Biochemist: The target is a His/Gly/Thr/Pro-type tRNA ligase C-terminal domain-containing protein from Helicobacter canis, possibly just one domain of it: MQVIIANTKNEQQSRYALELYQALLARGVAVLCDDRDLRFGAKMADFELVGAALYGIVVGKGLESGVIECIKRDGLEKQELSATEVQVVCEAIMERLER

The starting binder is an antibody Fv: VH: QVQLLESGAELARPGASVKLSCKASGYTSTVYDMQWVRQRPGQGLEWIGAILTINDFTRYSQKFKGKATLTADTSSSTASMQLSSLASEDSAVYYCARYDTTGAYWGQGTSVTVSS VL: DIQMTQSPSSLSASLGGKVTITCKANQDIEKAVAWYQHKPGKGPRLLIYYSYKLESGISSRFSGSGSGRDYSFSISNLEPEDAATYYCLQNPSLSYTFGGGTKLEIK

Structure prediction before any mutation:
Amino acid sequence: MQVIIANTKNEQQSRYALELYQALLARGVAVLCDDRDLRFGAKMADFELVGAALYGIVVGKGLESGVIECIKRDGLEKQELSATEVQVVCEAIMERLER
Amino acid sequence: QVQLLESGAELARPGASVKLSCKASGYTSTVYDMQWVRQRPGQGLEWIGAILTINDFTRYSQKFKGKATLTADTSSSTASMQLSSLASEDSAVYYCARYDTTGAYWGQGTSVTVSS
Amino acid sequence: DIQMTQSPSSLSASLGGKVTITCKANQDIEKAVAWYQHKPGKGPRLLIYYSYKLESGISSRFSGSGSGRDYSFSISNLEPEDAATYYCLQNPSLSYTFGGGTKLEIK
């Protein structure tokens, strides 16, 4: 199970996150989109506290420079992905899940 | 089904500018990363740059910085590339391309001829 | 920028035969390579993505492999319509890079 986290006050970040969520679902990936009207830090705290998700996919400020973050819950290891076509990003995420 | 319809052939003089357009249809996503590629006669494919339509984030090959300018208009589903200070070596076929849920799509190409 | 060195630049082969084309990157590209067929007067056609995955609708006569910096593309049981120029493309980064191309002639 993976969770996508974005700032609901930022339209570009939330739209990108939703498109990515839908693309991952279409590929059969177990994913949730945290679309609650909560601060980003609260969503991150829930991701860290709730053990259901293996990876957090963060669509945040990095989108302005073409970056999405993939954070493994264990150890909170952060990896950057290039923000491009959501289908290409899906392939990159799925490759990480298969490792 | 996504289709990319490119603008018509261009004939220009050296030093002029042209603007090529690429209209996406088949509305499968509002978020995409439009690529631009060219092929000069007898040469291989060259990547020019790309524009992420959600926020207009652009990247260019070093060779095309200052030559190409990419823009996008999401309301008309149209991406554009302006080529400035045209020279004979800019005579080529120019393609737009993108991925979506079913694979990669390429326009048929726009011929640009720079003649003195 | 990533550099892609494609070999050979041209190639001639017989009907029913097999050919292999290679691309080498100047850094690890983690299988983020695609293979394209390009014929004059048409847009490039995607054959293989992510090093080995066959694009929908593409014949299984086309195959790809490789990881790290070294990638290969093969066509088996060559047919006349396989005469084309083939390109590798590195495409997961913020910038894309084509290989120099391989012109395949069928004799």

Where do they meet?

Structural biologist: The heavy chain (HC) faces a target helix bearing Q12, R15, Y16 and E19, the stretch from L63 to G66, and a loop carrying T84 and E85. The light chain (LC) reaches helical E91 and E95. Numbering runs sequentially along each chain, and residues without HC or LC are the target's. All structures and binding effects here are computational inferences rather than observations.

Biochemist: Taking each step against the best design so far, do you estimate that LC Y50E strengthens, weakens or preserves binding?

Structural biologist: Weakens it greatly, by this estimate. The tyrosine, in CDR-L2, rests against E95, and the variant has no reliable pose. Trading a ring for a carboxylate probably removes packing and adds repulsion.

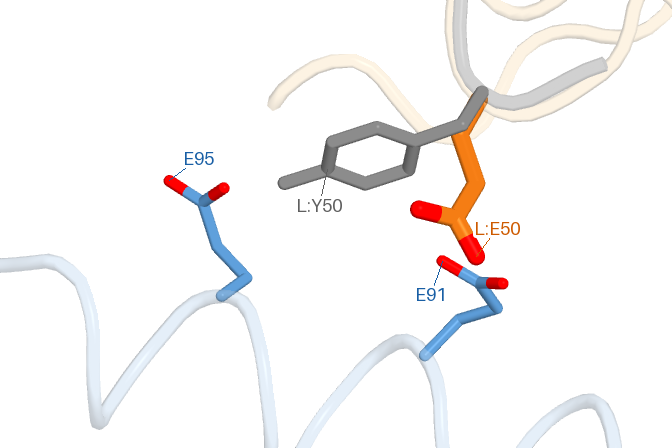
LC Y50E overlaid near E91 and E95, with the old side chain gray, the new one orange and target residues blue. Here and below, any dashes link polar atoms that lie close in one sampled model; the text follows the consensus of the predictions, so the two can differ.

Biochemist: Imagine a version differing only by HC D33Y and HC T101P. How would its affinity compare?

Structural biologist: Much lower predicted affinity. HC D33 in CDR-H1 hydrogen-bonds with T84 and E85, while HC T101 in CDR-H3 lies against Q87. No dependable pose emerges. Tyrosine might crowd the target loop or proline distort CDR-H3, but the pair can't be separated.

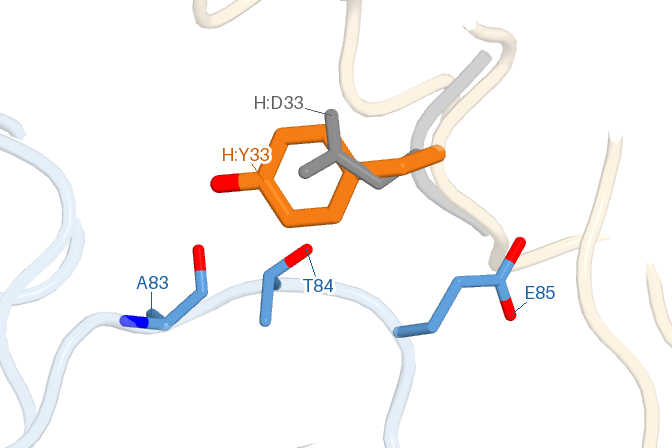
HC D33Y overlaid beside A83, T84 and E85.

Biochemist: Is the binder worse after HC N55K with LC S93K?

Structural biologist: Yes, it is predicted to bind far worse. HC N55 in CDR-H2 hydrogen-bonds to the L63 backbone, and LC S93 in CDR-L3 only grazes S82. The variant can't be placed with confidence. A long lysine may not reproduce that short-range bond, though either substitution could be responsible.

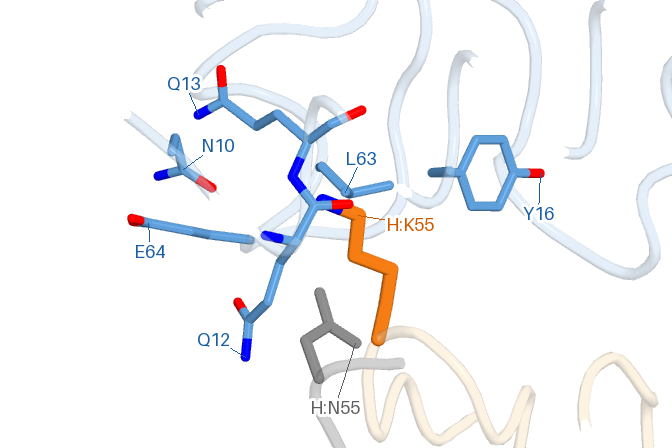
HC N55K overlaid near Q12, L63 and E64.

Biochemist: If we swap in HC S29Y and HC V31G, does it hold on differently?

Structural biologist: Yes, it loses much of its modelled hold. In CDR-H1, the serine hydrogen-bonds to E19 and the valine nestles against Y16 and E19. The new pose is uncertain. Added bulk at one position or lost packing at the other could explain it.

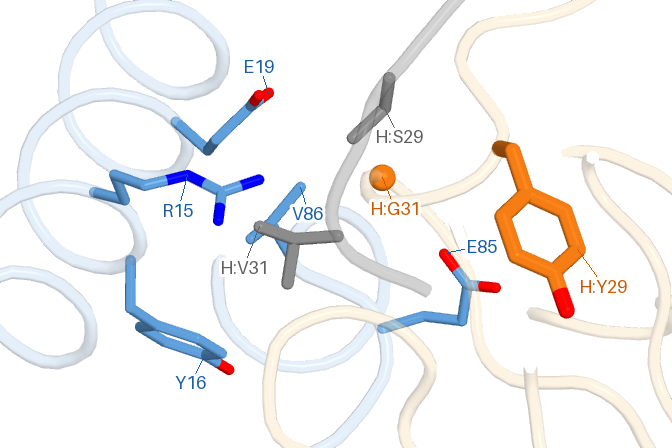
HC S29Y and HC V31G overlaid near R15, Y16 and E19.

Biochemist: Would HC S29N help or hurt?

Structural biologist: Help, according to the prediction, so it is carried forward. The asparagine only brushes E19, giving up the serine's hydrogen bond. However, new backbone hydrogen bonds link HC V31 with E19 and HC Y99 with Q87, and HC I54 meets Y16. Meanwhile HC D33's backbone bond and HC R98's salt bridge with E85 disappear, as does HC L52's contact with A83. The benefit seems to come from the interface resettling.

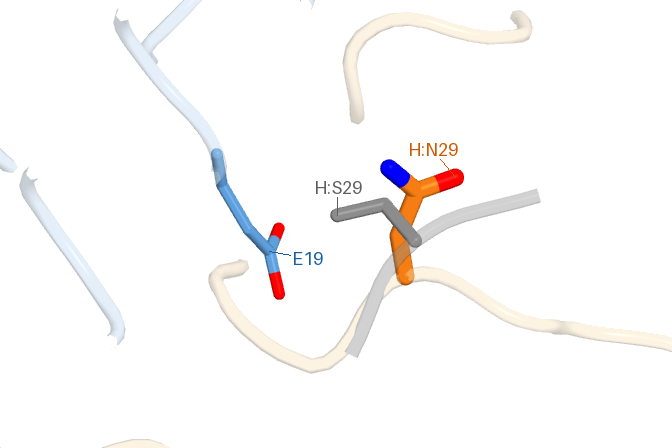
HC S29N beside E19.

Biochemist: Does HC R59H impair binding?

Structural biologist: Yes, predicted binding is severely impaired. This CDR-H2 arginine makes only glancing contact with T84, yet histidine leaves no trustworthy pose. So faint a contact doesn't explain the loss.

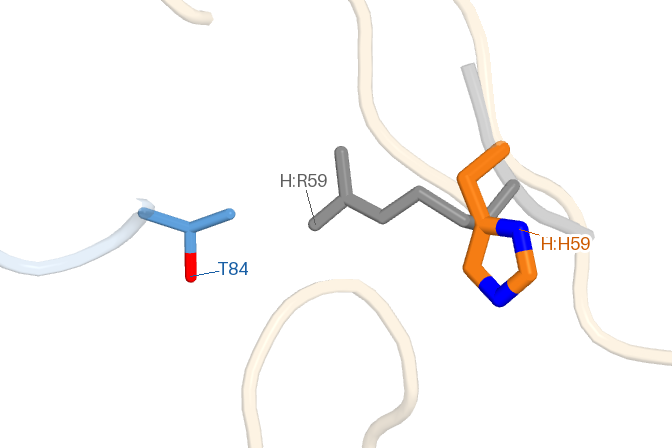
HC R59H overlaid near T84.

Biochemist: What is your estimate for LC Y50E together with LC P92G: stronger, weaker or preserved?

Structural biologist: Much weaker, by this estimate. LC Y50 now lies across E91, A92 and E95 and hydrogen-bonds to E95, whereas LC P92 in CDR-L3 just skims S82. No convincing pose remains. The glutamate was damaging alone earlier and may suffice here, so the glycine's effect is unknown.

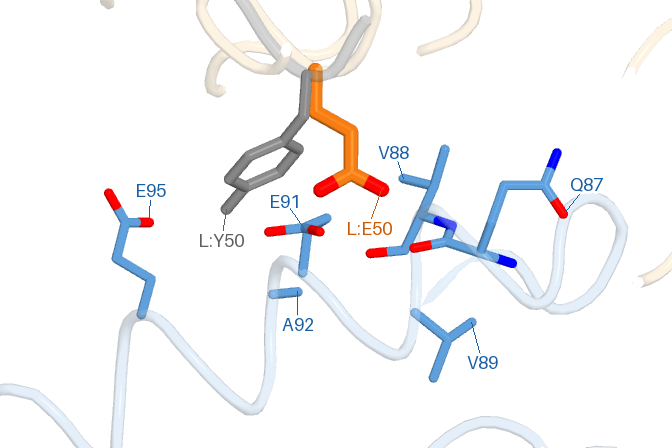
LC Y50E overlaid near E91, A92 and E95.

Biochemist: Suppose the only difference is LC Y50W. How does affinity compare?

Structural biologist: Lower predicted affinity. Tryptophan still covers E91, A92 and E95 but loses the hydrogen bond to E95. The bonds from LC Y49 to E91 and LC N91 to E85 also go, along with HC T101's packing against V86. Apparently a larger ring can't replace tyrosine's shape and hydroxyl.

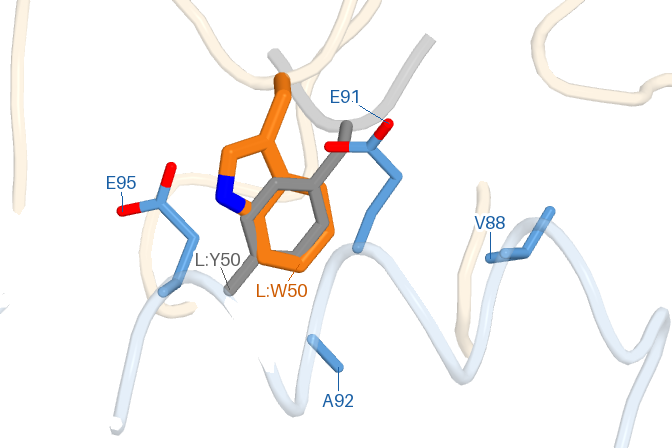
LC Y50W beside V88, E91, A92 and E95.

Biochemist: Is it a worse binder with LC Y50R and LC L94V?

Structural biologist: Yes, far worse in the model. The tyrosine's contacts vanish, as does the CDR-L3 leucine's contact with G66, and neither replacement touches the target consistently. HC Y99 also leaves Q87, and HC T101 leaves V86. Arginine might seem suited to a pair of glutamates, but it forms no lasting salt bridge here. The valine may share the blame.

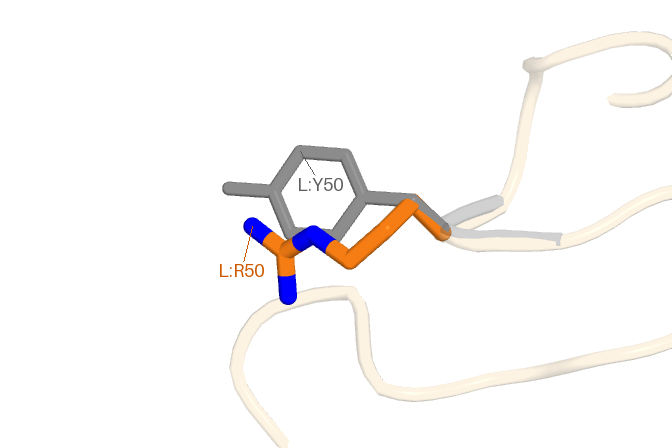
LC Y50R with the old binder laid onto the new pose and no target residue near enough to draw.

Biochemist: With HC R59V swapped in, does its hold change?

Structural biologist: Yes, the predicted hold is far weaker. Arginine's light touch on T84 gives way to no reliable pose. Since histidine and valine both fare badly, its reach or charge may matter, though the contacts don't show how.

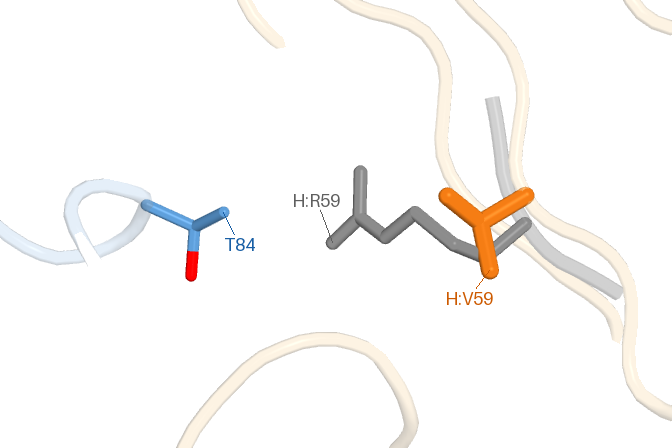
HC R59V overlaid near T84.

Biochemist: Would HC N29S with LC Y96H help or hurt?

Structural biologist: Help, as computed, and both are kept. The restored serine, like the asparagine, only brushes E19. In CDR-L3, histidine retains tyrosine's hydrogen bond to E85 without its packing. HC Q35 now bonds to E85 and HC R59 to T84, although HC D33 sits close to the like-charged E85. The contacts gained with HC S29N disappear.

Because the serine is a reversion, this design differs from the start only by LC Y96H, which therefore accounts for its advantage over the start. The smaller ring may let E85 settle among polar partners.

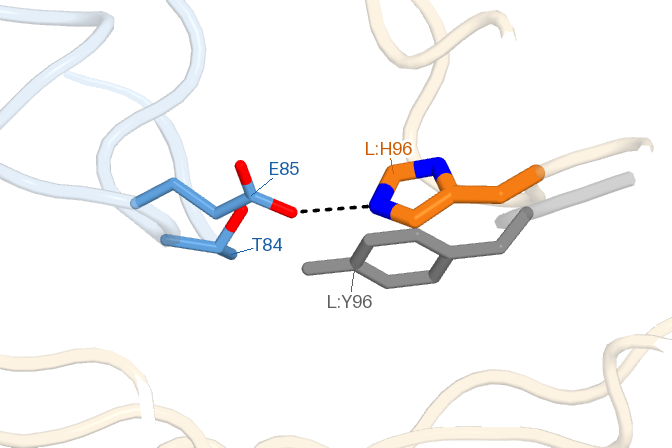
LC Y96H beside T84 and E85.

Biochemist: Does combining HC N55G and HC D100Y impair binding?

Structural biologist: Yes, heavily, the prediction says. The asparagine bonds to the L63 backbone, the CDR-H3 aspartate hardly reaches Q87, and the variant's placement is unreliable. Glycine has no side chain for that bond, and tyrosine adds bulk, so either could be costly.

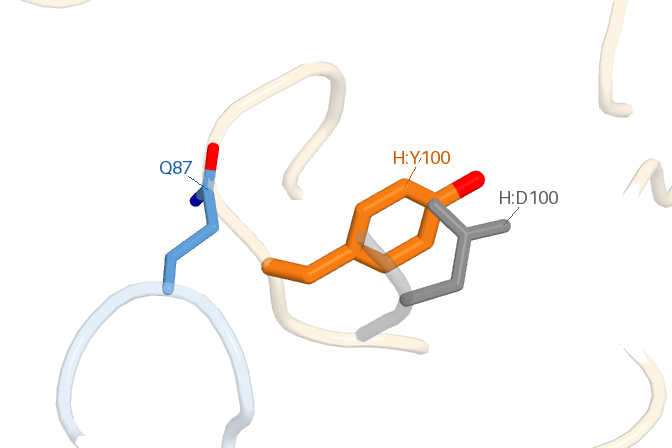
HC D100Y overlaid near Q87.

Biochemist: Would you estimate that HC F57L strengthens, weakens or preserves binding?

Structural biologist: Weakens it greatly, by this estimate. The CDR-H2 phenylalanine covers S65 and G66, while leucine reaches only S65. HC R59 loses its bond to T84, LC K31 its packing against E95 and LC Y49 its contact with Q87, although LC Y52 gains a bond to E95. A flat ring probably suits the backbone exposed at glycine better than a branched chain does.

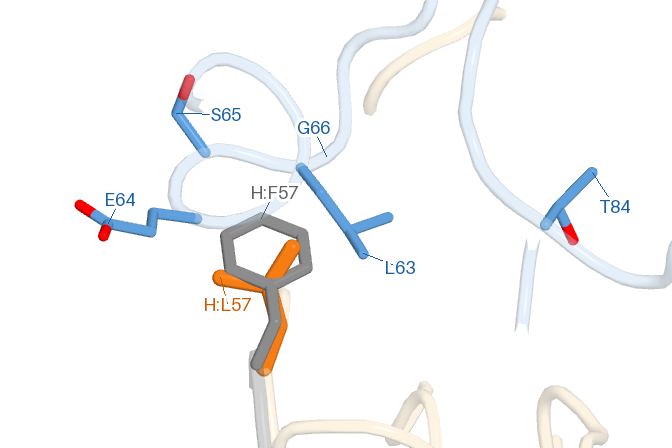
HC F57L beside S65, G66 and T84.

Biochemist: Imagine LC Y50F plus LC N91I. Where would affinity stand?

Structural biologist: Far lower, as predicted. The tyrosine hydrogen-bonds to E95 and the CDR-L3 asparagine to E85, and both also pack against the target. No credible pose is left. Each substitution removes a polar partner from a glutamate, a plausible cost, but their shares are unknown.

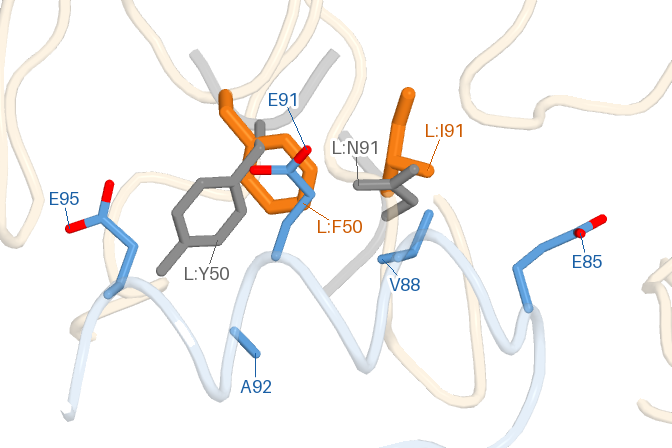
LC Y50F and LC N91I with E85, E91, A92 and E95.

Biochemist: Is the binder worse after HC T101A?

Structural biologist: No, it is predicted to bind better, and this becomes the best design so far. Threonine sits against A23 and V86. Alanine gives up A23, keeps V86 and gains a backbone hydrogen bond with R27. A smaller side chain may let the loop's main chain approach the arginine.

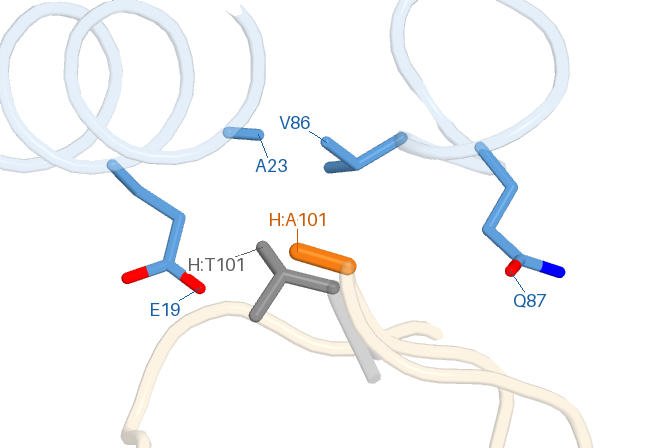
HC T101A near A23, V86 and Q87.

Biochemist: If we swap in HC A101I, does it hold on differently?

Structural biologist: Yes, its modelled hold weakens. Isoleucine touches A23 and V86, as threonine did, and the backbone bond with R27 is lost, although LC Y49 picks up a bond to R27. Both branched residues seem to hold the backbone away, and extra hydrophobic contact doesn't compensate.

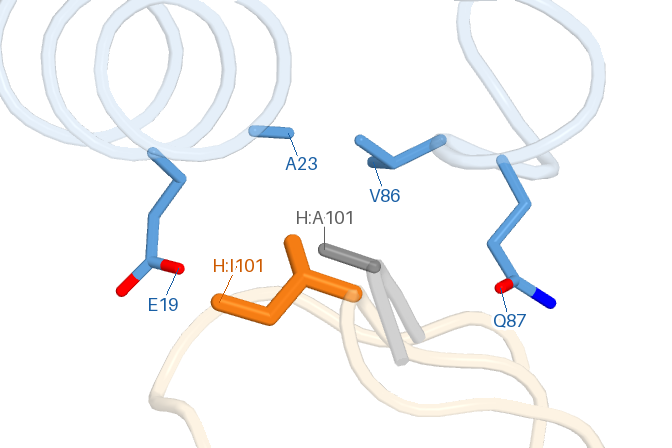
HC A101I near A23, V86 and Q87.

Biochemist: Would HC N55T help or hurt?

Structural biologist: Neither, really, in the prediction, so asparagine stays. Threonine preserves the hydrogen bond to the L63 backbone and adds packing against Q12, L63 and E64, while HC F57 also meets E64. The shared bond may matter more than the extra contact.

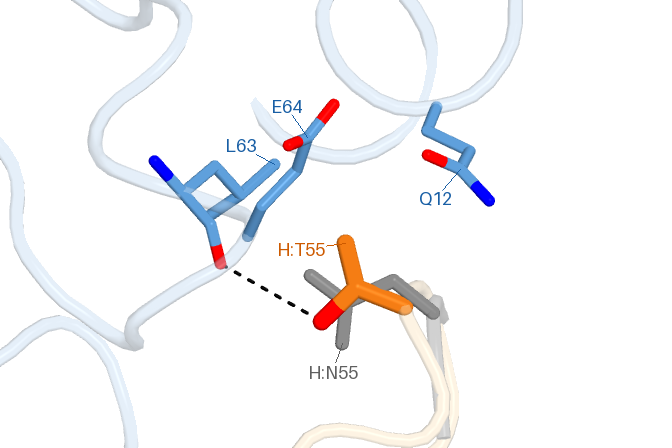
HC N55T beside Q12, L63 and E64.

Biochemist: Which design is best overall?

Structural biologist: The one carrying LC Y96H and HC T101A. Its interface is confidently modelled, and it is predicted to bind far better than the start: VH: QVQLLESGAELARPGASVKLSCKASGYTSTVYDMQWVRQRPGQGLEWIGAILTINDFTRYSQKFKGKATLTADTSSSTASMQLSSLASEDSAVYYCARYDATGAYWGQGTSVTVSS VL: DIQMTQSPSSLSASLGGKVTITCKANQDIEKAVAWYQHKPGKGPRLLIYYSYKLESGISSRFSGSGSGRDYSFSISNLEPEDAATYYCLQNPSLSHTFGGGTKLEIK

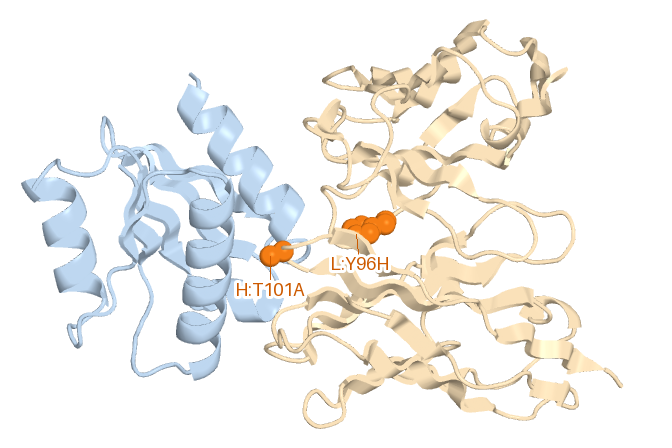
The final complex, with the target pale blue, the binder pale orange and side chains differing from the start as orange spheres.

Biochemist: So what does this target want from a binder?

Structural biologist: The predictions favor polar partners around E85, supplied by HC Q35, LC N91 and LC H96, and arginine at HC 59 beside T84. On the acidic helix, they favor tyrosine at LC 50, offering both ring and hydroxyl, with LC K31 and LC K53 forming salt bridges to E95 and E91.

They also favor a flat ring at HC 57 over S65 and G66, asparagine or threonine at HC 55 for the L63 backbone, and alanine at HC 101, where the backbone meets R27. HC S29, T30, V31 and I54 cover the helix from Q12 to E19, although their individual preferences are less clear.

The predictions argue against glutamate or tryptophan at LC 50, histidine or valine at HC 59, leucine at HC 57 and branched side chains at HC 101. Substitutions that fare badly only in pairs warrant caution but remain individually unresolved.